The target is dihydrofolate reductase from Planctomycetota.

Target sequence: MLIAIVASTPDGIIGLDQDMPWRLSSDLKRFKALTMGGTLLMGRKTFDSIGRALPGRRTWVLTRNPDWSAEGVTTVSDADAILAESRQRDVYVVGGGEIYRQWLPACDQLWWTRVWANLEGDTRVDLPLDQFRVVSQLSVPMTAKDEYPTDWLRMKRVNA

Starting minibinder: MKKIKLTQYEMIKLVSRLEERYKPSGKFNPQDPSFISKDDPDYELYMDMYEEGLVDAVVDFLS

Modelled complex:
């Protein structure tokens, strides 16, 4: 399956100055638990922000630069390779904005951390919420470790 | 209480570079902050993260 994992404000802000404008420790812990054993699909900027391939997951970086490489990373430039991987194991689309825009139309599920913040940002994604139905939801309060209150929404694509 | 100014990716990068810096010596242990030298340029930032309880989620994310 292709699964989008997105943290955004309700109006779709995902970033400011190539960073996330929040701190959400619960979201970091949940990300690991959800993605172990799968394949992470990301852009080069998102990989650079994380700084390494994460253990226990296959890290695929979508890039057109054939000379770019990193330790523990599979570089991909072909959509058919990504679709083939999604038939063998779950592929998690994890950003950034260009990767979401390209791959959200093909995702079977959308796992959304809805960050209840009114923030300015320079990177926005239009989440196609009308194409998905909520199948489970969790609310997480603001704490010292979660800067904003959030919802975690697991959503499945509505049959077309 | 002191509010840390690091963003989420800045915290991830801080822990990553400390792991790289201390990995060759085998001293990297984010569960015990005594590994970090007091003259390390990141000492104060890391101790701020540790005192606010923010290190565990970042270490878990990276492991």
């Amino acid at each position: 399956m292709l699964i989008a994992i997105v943290a955004s404000t309700p109006d779709g802000i995902i970033g400011l100055d190539q960073d996330m404008p929040w701190r959400l420790s619960s979201d970091l812990k949940r990300f690991k638990a959800l993605t172990m054993g799968g394949t992470l699909l990301m852009g080069r900027k998102t990989f650079d922000s994380i700084g390494r391939a994460l253990p226990g997951r296959r890290t695929w970086v979508l890039t057109r630069n054939p000379d770019w490489s990193a330790e523990g990373v599979t570089t991909v430039s072909d959509a058919d390779a990504i679709l083939a991987e999604s038939r063998q194991r779950d592929v998690y689309v994890v950003g950034g904005g260009e990767i979401y825009r390209q791959w959200l139309p093909a995702c079977d599920q959308l796992w959304w951390t809805r960050v209840w913040a009114n923030l300015e940002g320079d990177t926005r994604v239009d989440l196609p919420l009308d194409q998905f139905r909520v199948v489970s939801q969790l609310s997480v309060p603001m704490t010292a470790k979660d800067e904003y209150p959030t919802d975690w929404l697991r959503m499945k694509r509505v049959n077309a | 209480m002191k509010k840390i100014k690091l963003t989420q990716y800045e915290m991830i990068k801080l822990v990553s570079r400390l792991e790289e810096r201390y990995k060759p010596s085998g001293k990297f242990n984010p569960q015990d902050p005594s590994f970090i030298s007091k003259d390390d340029p990141d000492y104060e930032l890391y101790m701020d993260m540790y005192e606010e309880g923010l290190v565990d989620a970042v270490v878990d994310f990276l492991s």

None of these binders has been made or assayed, so every structure and effect on binding below is a prediction.

## Step 1: K13I and F61Y

The binder's Lys13 rests against target Ser49, and its Phe61 sits among target Leu28, Phe31 and Leu54. With K13I and F61Y together, predicted affinity is essentially unchanged. Ile13 adds contact with target Ile50, while Tyr61 trades Leu54 for Ile50. The binder's tail loses backbone hydrogen bonds to target Lys32, which may offset the added packing. The starting sequence remains the working design.

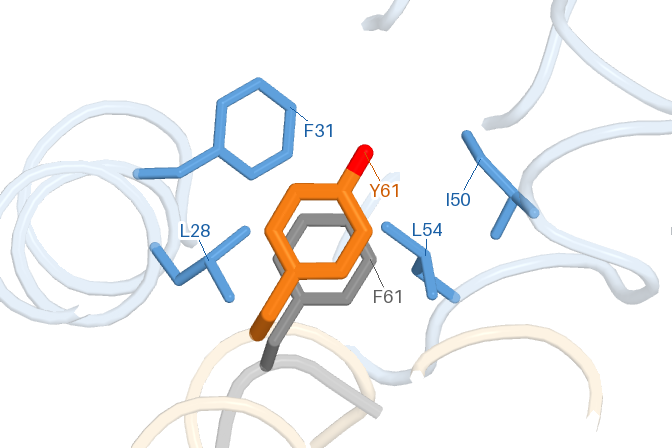
F61Y beside target Leu28, Phe31, Ile50 and Leu54, with the old side chain gray, the new one orange and target residues blue. Only one of the repeated predictions is pictured each time, with dashes for its possible hydrogen bonds; some don't hold up in repeat predictions, and the text doesn't count them.

## Step 2: Q8N and L62F

Binder Gln8 lies against target Met20 and Leu28 and hydrogen-bonds to the Leu24 backbone, while binder Leu62 touches target Arg52. The modelled interface deteriorates with Q8N and L62F, and both are dropped. Asn8 keeps the Leu24 bond and gains contacts along target Trp22 to Leu24, but leaves Met20. Phe62 adds target Leu54. The shorter residue at position 8 may fill its site less well, though either mutation could be responsible.

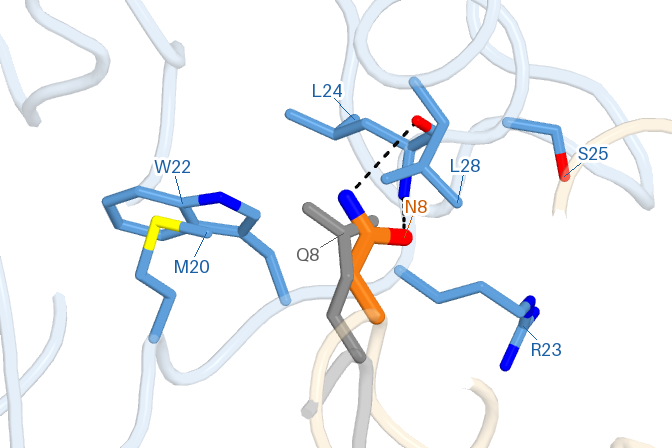
Q8N among target Met20, Trp22, Arg23, Leu24 and Leu28.

## Step 3: Q8N and S63D

Q8N now comes with S63D, which replaces a terminal serine hydrogen-bonded to target Lys32. The variant ranks level with the working design and is not kept. Asn8 sits as before, and Asp63 only grazes Lys32 despite their opposite charges. This suggests that the serine's bonds are dispensable, and that Phe62 may have contributed to the previous decline.

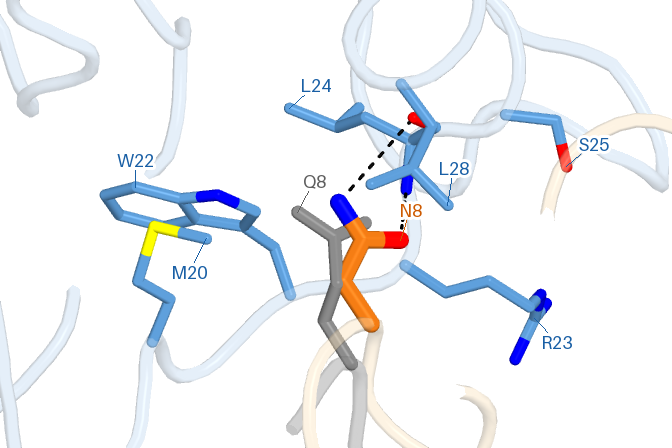
Q8N with target Met20, Leu28 and the stretch from Trp22 to Ser25.

## Step 4: E19D and E52Y

Binder Glu19 forms a salt bridge with target Arg52, and binder Glu52 just brushes target Lys145. E19D and E52Y leave expected affinity about where it was, so neither is adopted. The shorter Asp19 preserves the bridge, and Tyr52 only skims target Arg23 and Ala144, so the interface has little reason to change.

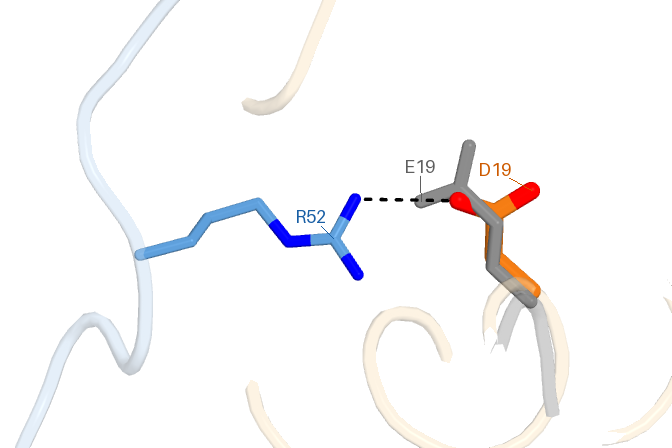
E19D next to target Arg52.

## Step 5: F61L and S63N

F61L removes the ring lying against target Leu28, Phe31 and Leu54, and S63N replaces the serine bonded to target Lys32. No real shift in affinity is predicted, and the working design stays. Leu61 retains Phe31 and Leu54, loses Leu28 and makes a backbone hydrogen bond to target Arg57. Asn63 is nearly free of the target. The hydrophobic patch apparently accepts an aliphatic side chain as well as a ring.

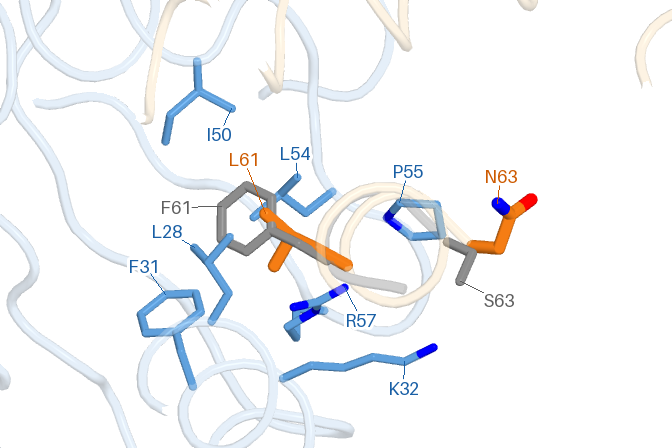
F61L and S63N near target Leu28, Phe31, Lys32, Leu54 and Arg57.

## Step 6: S16Q and G53S

Binder Ser16 and Gly53 make only glancing contact with target Arg52 and Lys145, respectively. After S16Q and G53S, the modelled interface is about as good as before, and the pair is set aside. Gln16 reaches target Gly51 and hydrogen-bonds to the Ile50 backbone, while Ser53 stays peripheral. Binder Ile12 loses its contact with Ile50, possibly cancelling the gain.

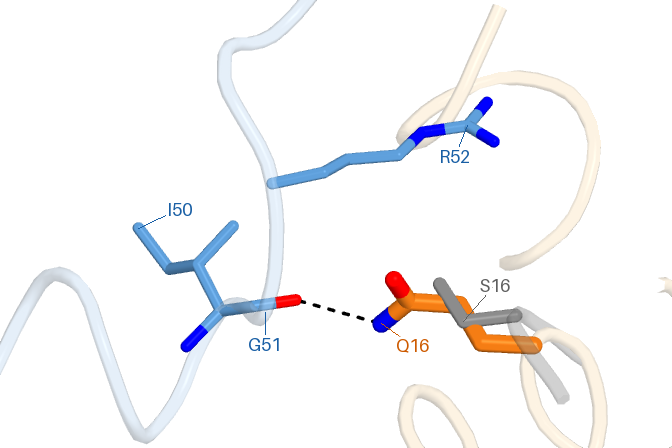
S16Q alongside target Ile50, Gly51 and Arg52.

## Step 7: L6I and E19Y

Binder Leu6 hydrogen-bonds to target Arg23 through its backbone, and binder Glu19 pairs with target Arg52. L6I with E19Y ranks about the same and is not carried forward. Ile6 keeps the backbone bond, and Tyr19 lies against Arg52 without an ion pair. Binder Asp60 also loses its salt bridge to target Lys32, so neither bridge looks essential.

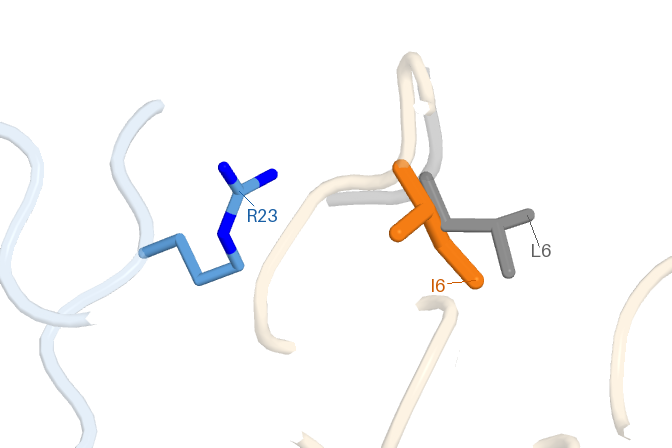
L6I next to target Arg23.

## Step 8: T7V and E19Q

Binder Thr7 touches and hydrogen-bonds to target Asp19, while binder Glu19 holds its salt bridge to target Arg52. Predicted affinity increases with T7V and E19Q, and this becomes the working design. Val7 contacts target Asp19 and Pro21, binder Gln19 hydrogen-bonds to Arg52, and the backbone of binder Glu10 gains a bond to target Asp19. A nonpolar residue may seat the start of the first helix better against this loop, although the two mutations share the credit.

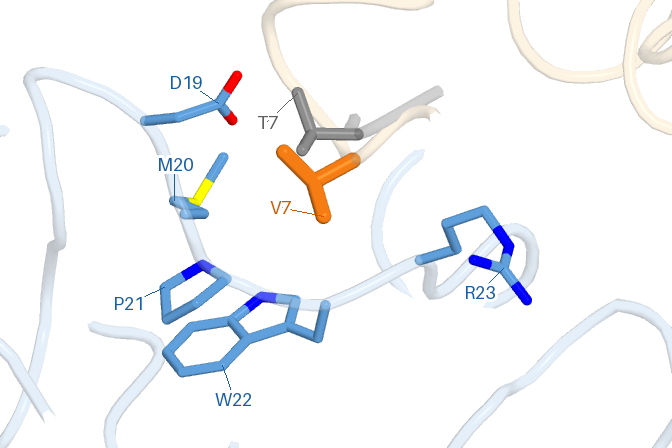
T7V against the target loop from Asp19 to Arg23.

## Step 9: Q8N and E10S

Binder Gln8 now touches target Met20 and Leu28 and bonds to Asp19, Trp22 and Leu24. Binder Glu10 bonds to target Asp19 through its backbone, but puts a like charge nearby. Together, Q8N and E10S are expected to reduce affinity sharply and are discarded. The model finds no dependable placement for the binder, so there are no contacts to explain the loss or to single out either mutation.

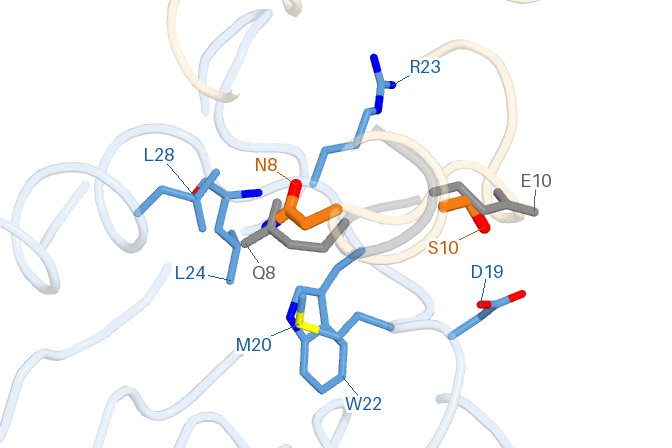
Q8N and E10S with target Asp19, Met20, Trp22, Arg23, Leu24 and Leu28.

## Step 10: E10L and F61Y

E10L removes the binder's negative charge near target Asp19, and F61Y adds a hydroxyl to the ring beside target Leu28, Phe31 and Leu54. The variant ranks far lower and is dropped. Its binding pose is too uncertain to interpret. Since Tyr61 was tolerated in step 1, suspicion falls on Leu10, a nonpolar residue next to a carboxylate.

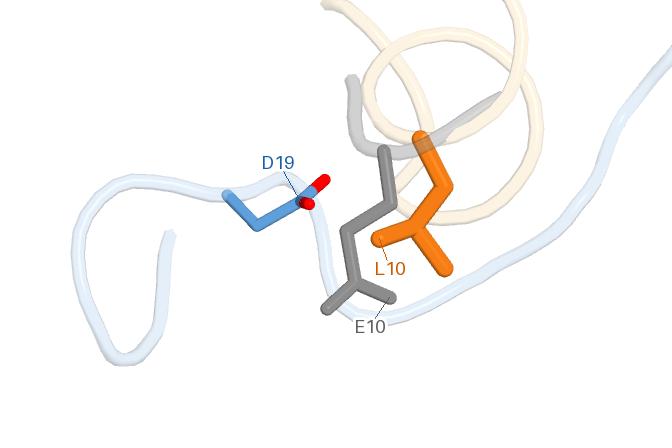
E10L near target Asp19, with the variant superimposed on the earlier design's pose.

## Step 11: Q8N and Q19E

Q8N again shortens the residue touching target Met20 and Leu28, while Q19E reverts the glutamine hydrogen-bonded to target Arg52. Predicted affinity decreases, so the working design stands. The salt bridge returns, but Asn8 leaves Met20, and the backbones of binder residues 8 to 10 lose their bonds to target Asp19. That weaker hold on the loop plausibly outweighs the ion pair.

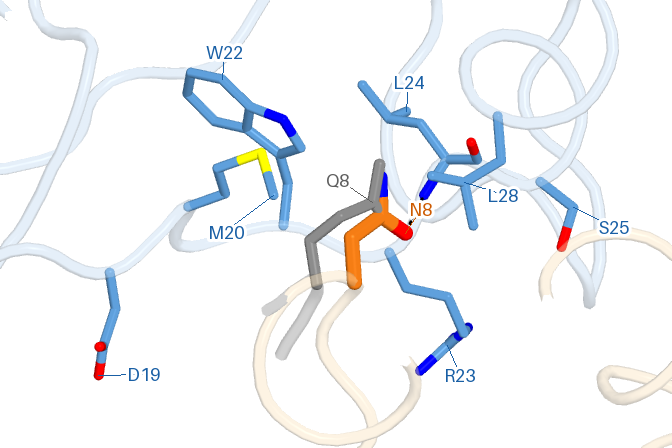
Q8N among target Asp19, Met20, Trp22, Leu24 and Leu28.

## Step 12: Q19R and L54T

Binder Gln19 hydrogen-bonds to target Arg52, and binder Leu54 leans on target Lys145. Q19R and L54T are predicted to destabilize the complex and are not retained. Arg19 puts a positive charge near Arg52, while Thr54 still touches Lys145. Repulsion is a likely cause, though threonine's smaller nonpolar surface and poorer fit to a helix could also matter.

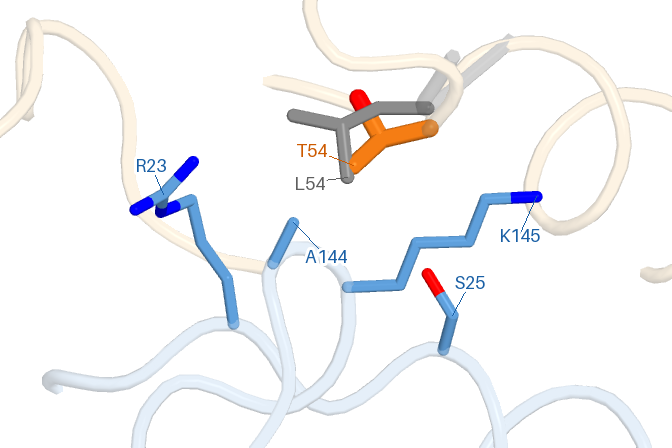
L54T near target Arg23, Ser25, Ala144 and Lys145.

## Step 13: V7F and Q8M

Binder Val7 contacts target Asp19 and Pro21. Binder Gln8 lies against target Met20 and Leu28, with its side chain bonded to the Leu24 backbone. The modelled interface improves with V7F and Q8M, giving a new working design. Phe7 covers target Pro21 and Trp22. Met8 gives up the side-chain bond but keeps the backbone ones, and nestles among target Met20, Trp22, Arg23, Leu24 and Leu28. Broader nonpolar packing probably explains the gain, which cannot be divided between the two.

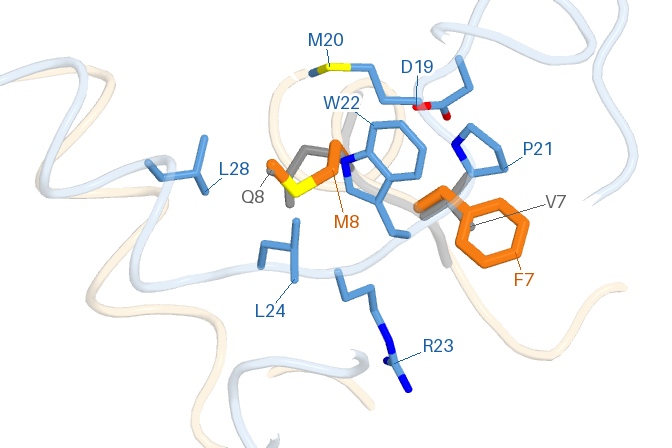
Q8M and V7F with target Asp19 through Leu24, and Leu28.

## Step 14: K5Y and Y9H

Binder Lys5 now lies against target Arg23 and forms a salt bridge with Glu147, while binder Tyr9 spans target Asp19, Met20, Ser49 and Ile50. K5Y and Y9H bring a large decrease in predicted affinity and are rejected. Tyr5 keeps the Arg23 contact and hydrogen-bonds to Glu147. His9 gains a hydrogen bond to Ser49 but no longer reaches Ile50. The smaller, more polar ring may fill this site poorly, though the lost bridge could contribute.

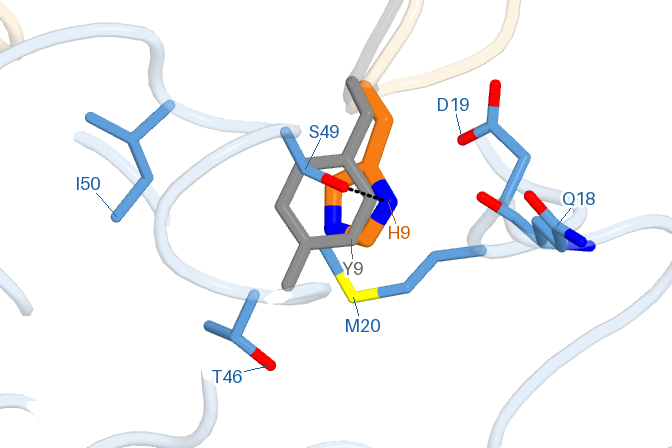
Y9H among target Asp19, Met20, Ser49 and Ile50.

## Step 15: E10S and E52L

Binder Glu10 still sits close to the like charge of target Asp19, and binder Glu52 now forms a salt bridge with target Arg23. E10S with E52L is expected to enhance affinity, and both enter the working design. Ser10 adds a side-chain hydrogen bond to Asp19, while Leu52 only brushes target Ala144 and Lys145. Turning a repulsion into a hydrogen bond is the likeliest benefit. E10S was also part of the steep decline in step 9, alongside Asn8, so its value seems to depend on its neighbours.

Binder Lys5 also loses its bridge to target Glu147 here, which points toward His9 as the problem in step 14.

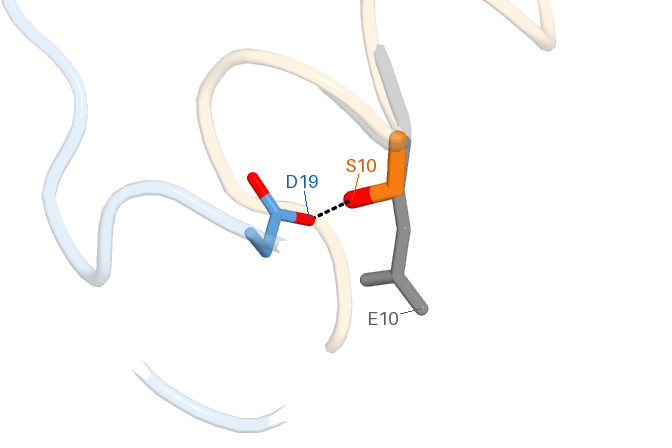
E10S next to target Asp19.

## Step 16: Y9L and S63F

Y9L replaces the ring spanning target Asp19, Met20, Ser49 and Ile50, and S63F replaces the serine bonded to target Lys32. The modelled interface deteriorates markedly, and neither mutation is kept. Leu9, like His9, misses Ile50. Phe63 moves against target Arg52, which loses its hydrogen bonds to binder Ser16 and Gln19. The result fits a need for tyrosine's reach at position 9, although the bulky terminus may share the blame.

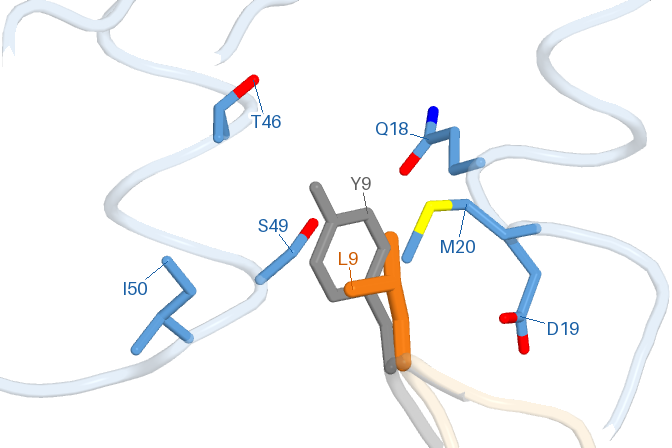
Y9L among target Asp19, Met20, Ser49 and Ile50.

## Step 17: M11N and L54E

Binder Met11 rests against target Arg23, and binder Leu54 against target Lys145. With M11N and L54E the design ranks much lower, and the working design is unchanged. No reliable pose emerges, so any explanation is tentative. Both mutations put polar groups in place of nonpolar ones that may support the binder's own helices as well as the interface.

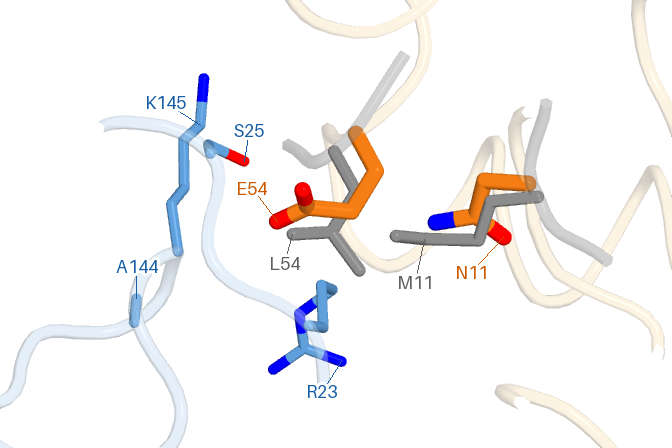
L54E and M11N with target Arg23, Ser25, Ala144 and Lys145.

## Step 18: G53I and A57L

Binder Gly53 sits in a loop, scarcely in contact with target Lys145, and binder Ala57 fits against target Ser25 and Lys29. G53I and A57L are predicted to destabilize the complex severely and are discarded. The binder cannot be placed with confidence. Leucine may be too large for the alanine's space, or the branched isoleucine may strain a loop that tolerated serine.

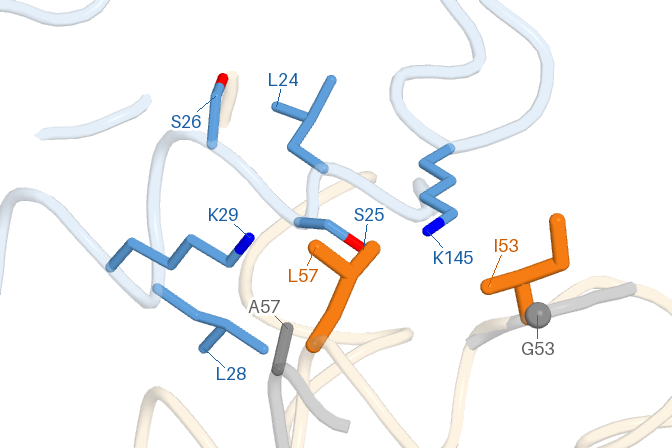
A57L and G53I near target Ser25, Leu28, Lys29 and Lys145, with the variant superimposed on the earlier design's pose.

## What the predictions favor

The best design is the one from step 15, which carries T7F, Q8M, E10S, E19Q and E52L. It ranks far higher than the start, and its interface is modelled with confidence.

Final sequence: MKKIKLFMYSMIKLVSRLQERYKPSGKFNPQDPSFISKDDPDYELYMDMYELGLVDAVVDFLS

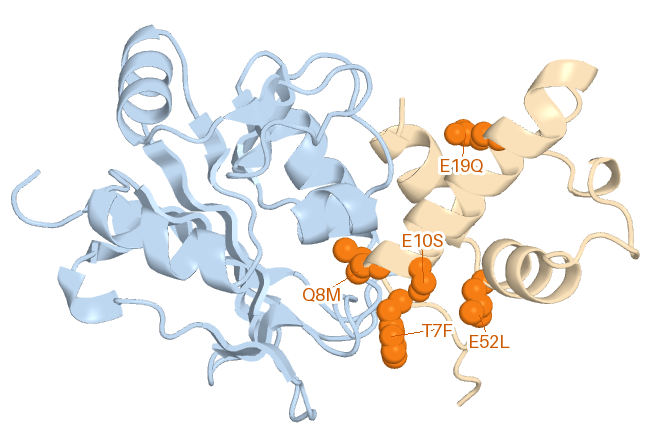
The whole final complex, with the target pale blue, the binder pale orange and side chains that differ from the start as orange spheres.

Mutations were made in pairs, so preferences at single positions are inferences. The predictions chiefly favor a close fit between binder residues 7 to 10 and the target loop from Asp19 to Leu24, secured by backbone hydrogen bonds. That means a nonpolar residue such as phenylalanine at 7 over Pro21 and Trp22, and methionine at 8 reaching Met20 and Leu28. Tyrosine at 9 extends to Ile50, and with Met8 in place, serine at 10 bonds to target Asp19.

Farther out, binder position 61 suits a hydrophobic residue against target Phe31, with phenylalanine, tyrosine and leucine all tolerated. Neutral glutamine at 19 serves well opposite target Arg52, and salt bridges around the rim appear optional.

The predictions argue against asparagine at binder position 8, smaller residues at 9, leucine at 10 and a positive charge at 19. They also favor keeping Met11 and Leu54 nonpolar, keeping positions 53 and 57 small, and avoiding added rings at 62 and 63.